A binder for this site on a TetR family transcriptional regulator from Bacteroidota had to cover nonpolar side chains on two helical stretches while accommodating the charged and polar groups around them. Burying the first kind generally pays, whereas stripping water from the second costs energy unless a new partner is supplied. Every structure and binding effect described here was predicted by computation, and none was measured.

The target sequence was: MARAKSFEQSEILVKAMELFWRKGYHATSVQDLVGHLGINRASLYHAFNGKEDLFFQAFDNYRKINKSVIMEALYSQPNTKDGIRNLFEAALKERQDRKGCFSVNLTAALMPGDERLQEALRDNQKAFEKIFFDYLKSGEVMGEFPRGKDLRAIASLLYTLYNGVQVISKIETAPSRQLAAVEQVLEFLEVE

The starting nanobody, which served as the first baseline, was: EVQLLESGGGEVQPGGSLRLSCAASGFTSGIVPESWYRQAPGKQREWVSVIFNSGRTFYAESVKGRFTISRDNAKNTLYLQMSSLRAEDTAVYYCAKLYIFGDEWFAYWGQGTLVTVKP

A model of the two together, with the target as the first chain:
């Protein structure tokens, strides 16, 4: 019976990701995991090597899923400015579940001594900034805006703004000011 | 060396169909999706369609329901099936692929293939 659930590890990772997203790492107990995942404590340790390693496997799973979501938001639009606009509009949509962004929530709740988590979040930041940089570079190559902009700096700016928007979206009901801030970054791309 | 070669263009009647191919050669890596673009005479190049590694697809509104993008990973070939063609679809069609080697970025374009829809 426990061996059959081992073959469904990807489903277990999604369930673990959802629980950690809702409760956070520190507030989620091993008993919470056992109950939520439908596996026993021995299977948790055998398949995933305990709570901490399960969390980081779930976080890696989140990163893959979230990367796909971000890539689709950006690249499903006719041009770079529309893609960036689309991504930030999605981040600012009113949310009934109030879940926020998992990586942003973990960053905001980071505690002293959470060094493995800090490194994982730093790696996630580098990957996310690379997504913005790659996307901006594609727009530059396509001739959508003047060449010579510091695209690495603009990618870092967009990442910082994205974090801010994800935090603010938890309390913001009328996001027009945050969207206007995004428009200022987009106008900077066009300045010679 | 990465190269992209489009083919399958030609002249068709309104309402006709064509299938464009984009054969890629060389090492391919990265996760940037593969796309089709087109450029009509006197107009800027515009996005047509994209396919993601997940298999999800997206289309410009002007072609949605008429064009289908697909990929054959074994042949390293990107396709655009075009049906219900209109005069407004007349353009040179390009496939585009972003290639990452180390930290270096390369955008690769094919030479384009002309699609002409007769009035």
């Amino acid at each position: 019976m426990a061996r059959a659930k081992s073959f469904e590890q990807s489903e277990i990772l999604v369930k673990a990701m959802e629980l950690f997203w809702r409760k956070g790492y520190h507030a989620t107990s091993v008993q919470d995991l056992v109950g939520h995942l439908g596996i026993n404590r021995a299977s948790l340790y055998h398949a995933f090597n305990g709570k901490e390693d399960l969390f980081f496997q779930a976080f890696d799973n989140y990163r893959k899923i979230n990367k796909s979501v971000i890539m689709e938001a950006l690249y499903s639009q006719p041009n770079t400015k529309d893609g960036i606009r689309n991504l930030f509009e999605a981040a600012l949509k009113e949310r009934q579940d109030r879940k926020g962004c998992f990586s942003v929530n973990l960053t905001a709740a980071l505690m002293p001594g959470d060094e493995r988590l800090q490194e994982a979040l730093r790696d996630n930041q580098k990957a996310f900034e690379k997504i913005f940089f790659d996307y901006l570079k594609s727009g530059e190559v396509m001739g959508e805006f003047p060449r010579g902009k510091d695209l690495r700096a603009i990618a870092s700016l967009l990442y910082t703004l994205y974090n801010g928007v994800q935090v603010i979206s938890k309390i913001e009901t009328a996001p027009s000011r945050q969207l206007a801030a995004v428009e200022q970054v987009l106008e900077f791309l066009e300045v010679e | 060396e990465v190269q992209l070669l489009e083919s399958g263009g030609g002249e068709v009647q309104p309402g006709g169909s064509l299938r464009l191919s984009c054969a890629a050669s060389g090492f391919t890596s990265g996760i940037v999706p593969e796309s089709w673009y087109r450029q009509a005479p006197g107009k800027q190049r515009e996005w047509v369609s994209v396919i993601f590694n997940s298999g999800r697809t997206f289309y410009a509104e002007s072609v949605k329901g008429r064009f289908t993008i697909s990929r054959d990973n074994a042949k390293n070939t990107l396709y655009l099936q075009m049906s219900s063609l209109r005069a407004e679809d007349t353009a040179v069609y390009y496939c585009a692929k972003l290639y990452i080697f180390g930290d270096e970025w390369f955008a690769y374009w094919g030479q384009g293939t002309l699609v002409t829809v007769k009035p």

Residues were numbered sequentially along each chain, without an antibody numbering scheme. Every mutation was made in the binder, on the baseline, meaning the best design so far.

The first variant changed arginine 56 to leucine in CDR2, where the arginine had formed a salt bridge with the target's Glu72. Predicted affinity was about the same, and the baseline was kept. Leu56 found no lasting partner, and the binder shifted, bringing its Phe58 onto the target's Tyr75 while its Pro33 moved off. That rearrangement may have offset the lost charge pair.

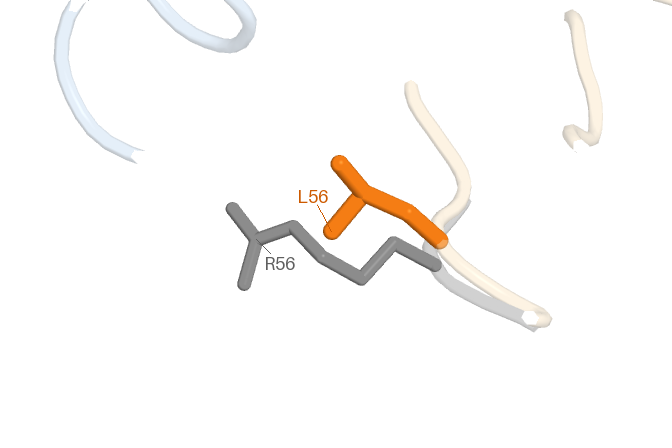
Arginine 56 to leucine, with the old side chain gray and the new one orange; target residues, blue in the close-ups, were too distant to draw here. Each close-up shows one of several predicted models, with close polar atoms joined by dashes; the text goes by what most predictions agree on, which may be fewer bonds.

In CDR3, mutating leucine 98 to tryptophan replaced a residue that had only grazed the target's Tyr75 and Ser138. Computed binding went down. No reliable binding arrangement emerged, possibly because the indole was too bulky for the space.

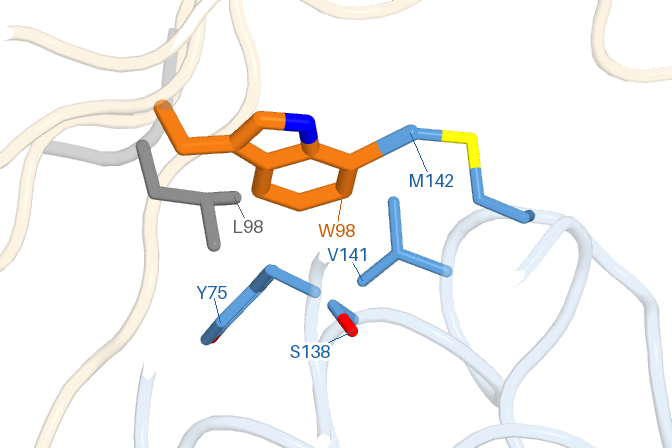
Leucine 98 to tryptophan, with target Tyr75, Ser138, Val141 and Met142.

Valine 50 to phenylalanine altered a CDR2 residue in faint contact with the target's Tyr75 and Ser76. This variant was predicted to bind more weakly. It could not be placed with confidence, suggesting that light contact did not imply room for a ring.

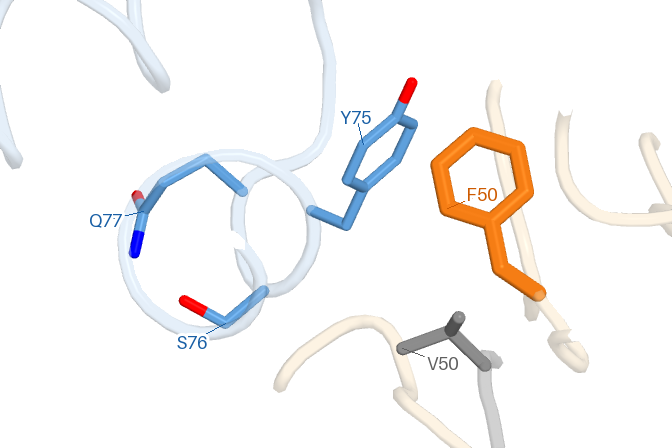
Valine 50 to phenylalanine, with target Tyr75, Ser76 and Gln77.

Tryptophan 105 to asparagine exchanged a CDR3 ring that had rested against the target's Asp134 and Lys137. Predicted affinity fell, and the modelled complex became uncertain. A small amide probably could not replace the indole's broad surface.

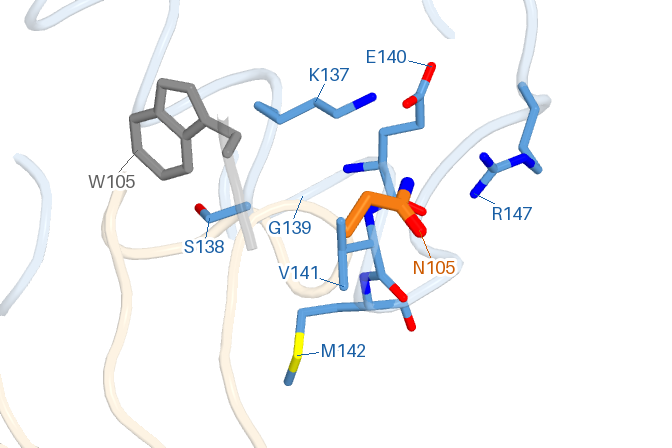
Tryptophan 105 to asparagine, overlaid on the baseline pose near target Lys137, Ser138 and Val141.

The same ring beside the target's Asp134 and Lys137 was next replaced by mutating tryptophan 105 to arginine. The calculation disfavored this too and gave no dependable pose. Although arginine can pair with aspartate, the target's neighboring lysine may have repelled it.

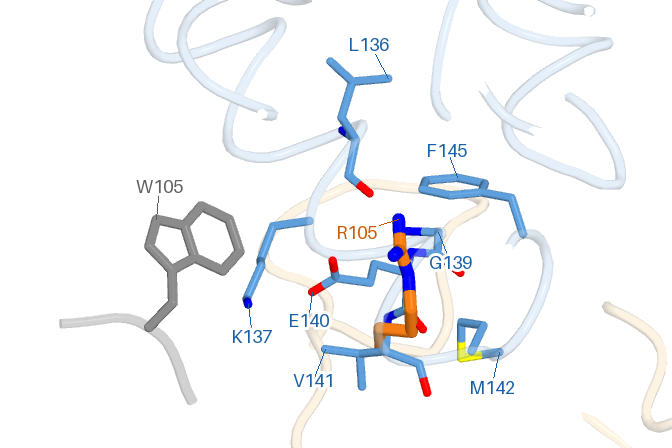
Tryptophan 105 to arginine, overlaid on the baseline pose near target Lys137, Glu140 and Val141.

In CDR2, phenylalanine 52 to leucine changed a side chain lying against the target's Met71, Glu72 and Tyr75. Predicted affinity rose sharply, and this variant became the baseline. Leu52 kept those partners, while the binder's Trp47 lost contact with the target's Ser76. The contacts did not explain the gain, though a smaller, more flexible side chain may have fitted with less strain.

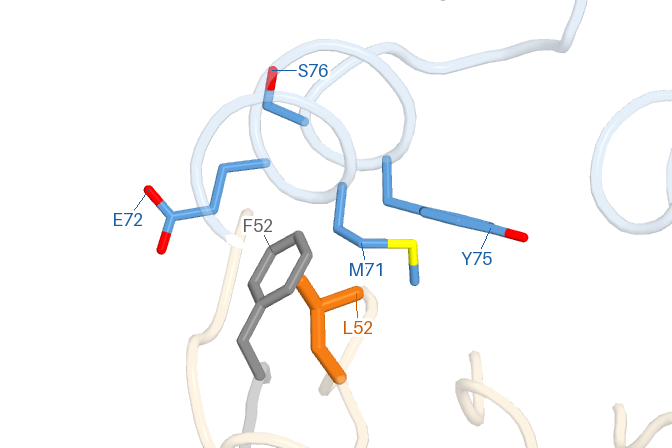
Phenylalanine 52 to leucine, with target Met71, Glu72, Tyr75 and Ser76.

One CDR3 variant combined alanine 96 to isoleucine with alanine 107 to phenylalanine. Ala96 had brushed the target's Met142, and Ala107 had sat against its Val141. Computed binding dropped steeply. Both new side chains reached Met142, and Phe107 also covered Val141, but the binder's Leu98 lost the contact it had by then made with Met142. Crowding was a plausible cause, although neither mutation was tested alone.

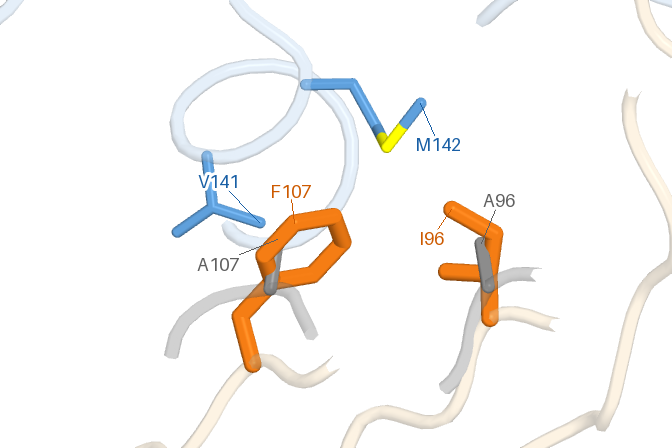
Alanine 96 to isoleucine and alanine 107 to phenylalanine, with target Val141 and Met142.

Phenylalanine 58 to aspartate replaced a CDR2 ring that had leaned on the target's Glu72 and Ser76. The variant was predicted to bind much more weakly and had no trustworthy pose. It probably suffered both from lost packing and from a negative charge placed near Glu72.

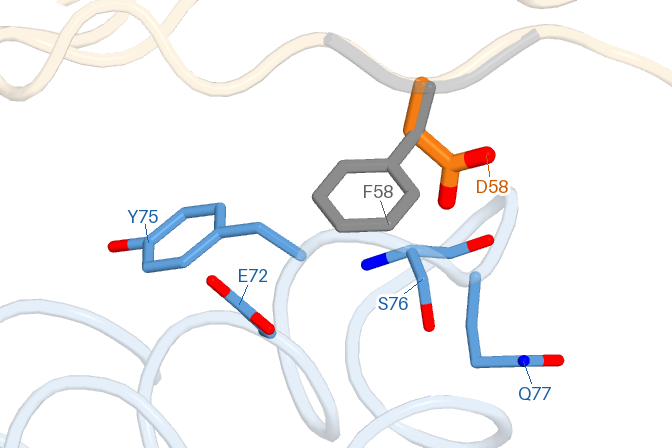
Phenylalanine 58 to aspartate, overlaid on the baseline pose near target Glu72, Tyr75 and Ser76.

Tryptophan 105 to methionine revisited the contact with the target's Asp134 and Lys137. Computed binding hardly changed, so tryptophan stayed. Met105 kept those partners and added the target's Ser138 and Val141. Elsewhere, binder Arg45 hydrogen-bonded to the backbone of target Met142, and binder Asp103 formed a salt bridge with target Arg152. A flexible nonpolar chain, together with these additions, apparently could stand in for the ring on this baseline.

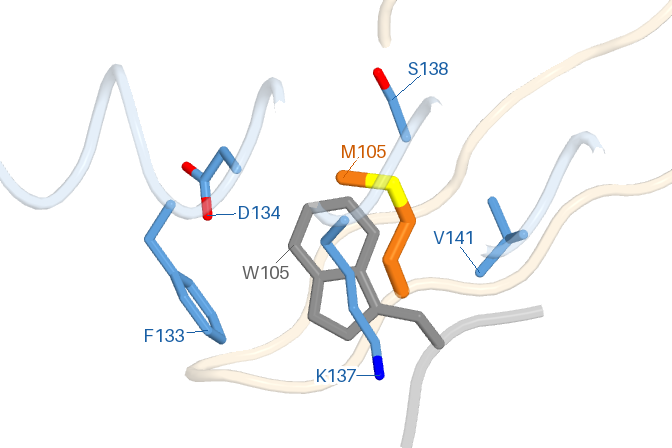
Tryptophan 105 to methionine, with target Asp134, Lys137, Ser138 and Val141.

Proline 33 to leucine in CDR1 came together with isoleucine 100 to phenylalanine in CDR3. Pro33 had touched the target's Tyr75, whereas Ile100 had no consistent partner. The pair was strongly disfavored by the calculation. Leu33 only skimmed Tyr75, and Phe100 remained unengaged. Binder Phe58 gained contact with Tyr75, but binder Leu98 lost target Met142. Either mutation might have altered the shape of its loop.

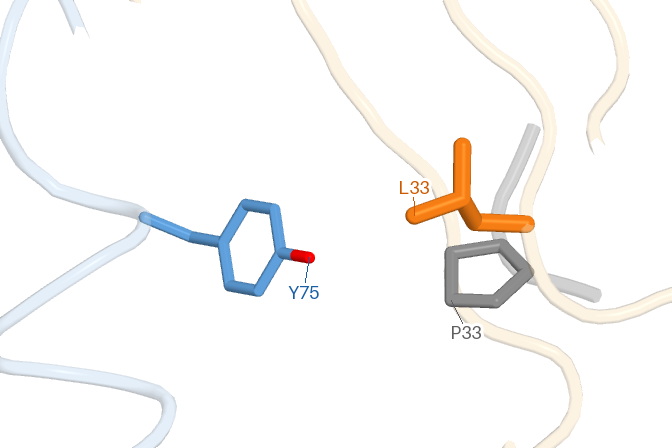
Proline 33 to leucine, with the old binder overlaid on the new pose beside target Tyr75.

Tryptophan 105 to histidine put a different ring where the indole had met the target's Asp134 and Lys137. Predicted affinity fell. Yet His105 retained both, reached target Phe133 and hydrogen-bonded to Asp134, while binder Asp103 again paired with target Arg152. These polar interactions, competing with water, may have been worth less than the lost nonpolar surface.

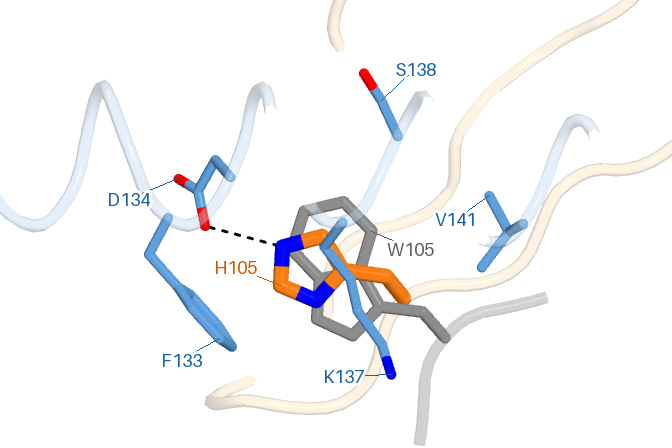
Tryptophan 105 to histidine, with target Phe133, Asp134 and Lys137.

Leucine 98 to valine shortened a side chain that, in this baseline, lay against the target's Ser138, Val141 and Met142. The variant was predicted to bind more tightly and became the baseline. Val98 kept Val141 and Met142. Farther away, binder Trp47 regained target Ser76, and binder Arg56 traded its packing against target Glu72 for hydrogen bonds to the side chain and backbone of target Ser68. The smaller residue may have let the whole binder settle better.

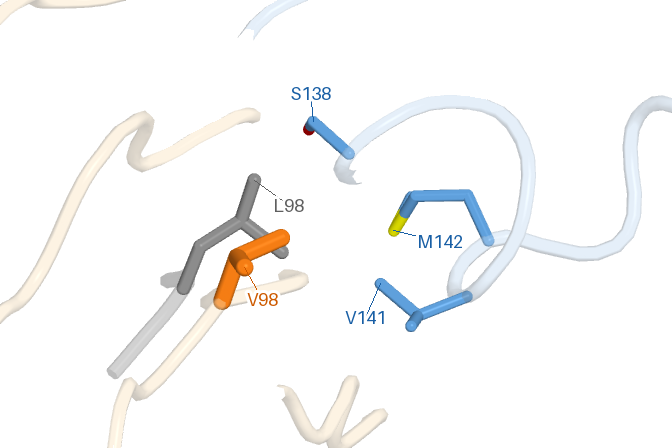
Leucine 98 to valine, with target Ser138, Val141 and Met142.

Tryptophan 105 to methionine was then repeated on this baseline, where the indole touched the target's Asp134, Lys137 and Ser138. This time computed binding went down. Met105 again added target Val141, but the binder's newly gained contacts with target Ser76 and Ser68 disappeared. The mutation's effect thus seemed to depend on how the rest of the binder was seated.

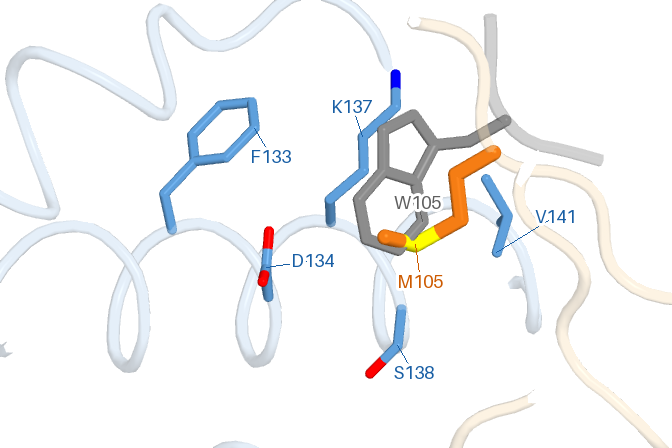
Tryptophan 105 to methionine, with target Phe133, Asp134, Lys137, Ser138 and Val141.

Another variant paired proline 33 to tyrosine with phenylalanine 106 to tyrosine in CDR3. By then Pro33 only grazed the target's Ser138, as Phe106 did its Val141. Predicted affinity rose, and both mutations entered the baseline. Tyr33 lay against target Tyr75 and Ser138, binder Val98 also reached Ser138, and Tyr106 remained at the margin. Bridging the two helices with Tyr33 was a plausible explanation, but the two mutations' contributions could not be separated.

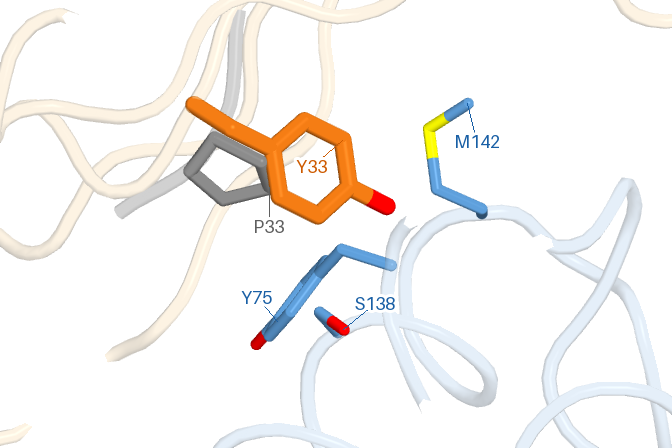
Proline 33 to tyrosine, with target Tyr75, Ser138 and Met142.

Leucine 52 to valine was combined with alanine 107 to aspartate. In this baseline Leu52 rested on the target's Tyr75, and Ala107 on its Val141 and Met142. Predicted affinity fell sharply, and no convincing complex emerged. Valine may have been too short, or the carboxylate costly to bury against nonpolar residues, or both.

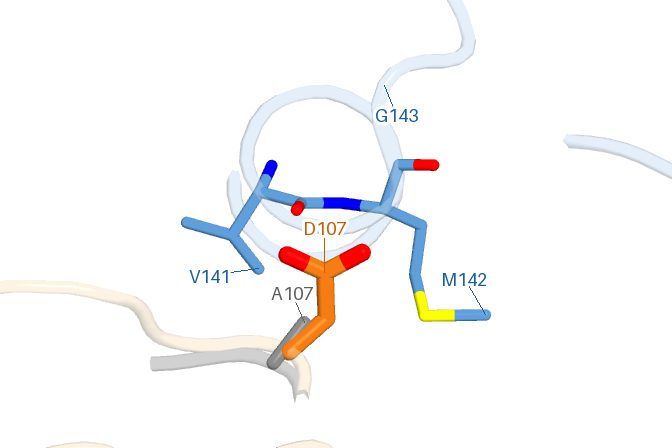
Alanine 107 to aspartate, overlaid on the baseline pose near target Val141, Met142 and Gly143.

The best design overall carried phenylalanine 52 to leucine, leucine 98 to valine, proline 33 to tyrosine and phenylalanine 106 to tyrosine. It had a confidently modelled interface and was predicted to bind far more tightly than the start.

Its sequence was: EVQLLESGGGEVQPGGSLRLSCAASGFTSGIVYESWYRQAPGKQREWVSVILNSGRTFYAESVKGRFTISRDNAKNTLYLQMSSLRAEDTAVYYCAKVYIFGDEWYAYWGQGTLVTVKP

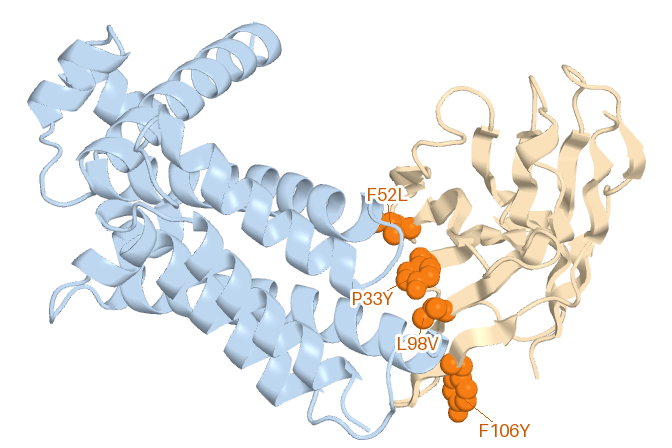
The final complex, with the target pale blue, the binder pale orange and the side chains that differed from the start as orange spheres.

Taken together, the predictions favored a closely fitted, largely nonpolar binding face. Around the target's Glu72, Tyr75 and Ser76, they preferred leucine at binder position 52, a small valine at 50 and a ring at 58. Binder Arg56 supplied polar contacts, although it was replaceable in the starting design. A tyrosine at 33 spanning both helices was favored in company with Tyr106. Against the target's Val141 and Met142, the preferred binder residues were compact: Ala96, Val98 and Ala107. Beside the target's Asp134 and Lys137, tryptophan was the most dependable choice at 105. The framework's Tyr37, Trp47 and Trp109 also made contact but were never varied. The predictions argued against extra bulk at 50 or around 98, polar replacements at 105, and aspartate at 58 or, less certainly, 107. They rewarded side chains of the appropriate size more consistently than additional contacts.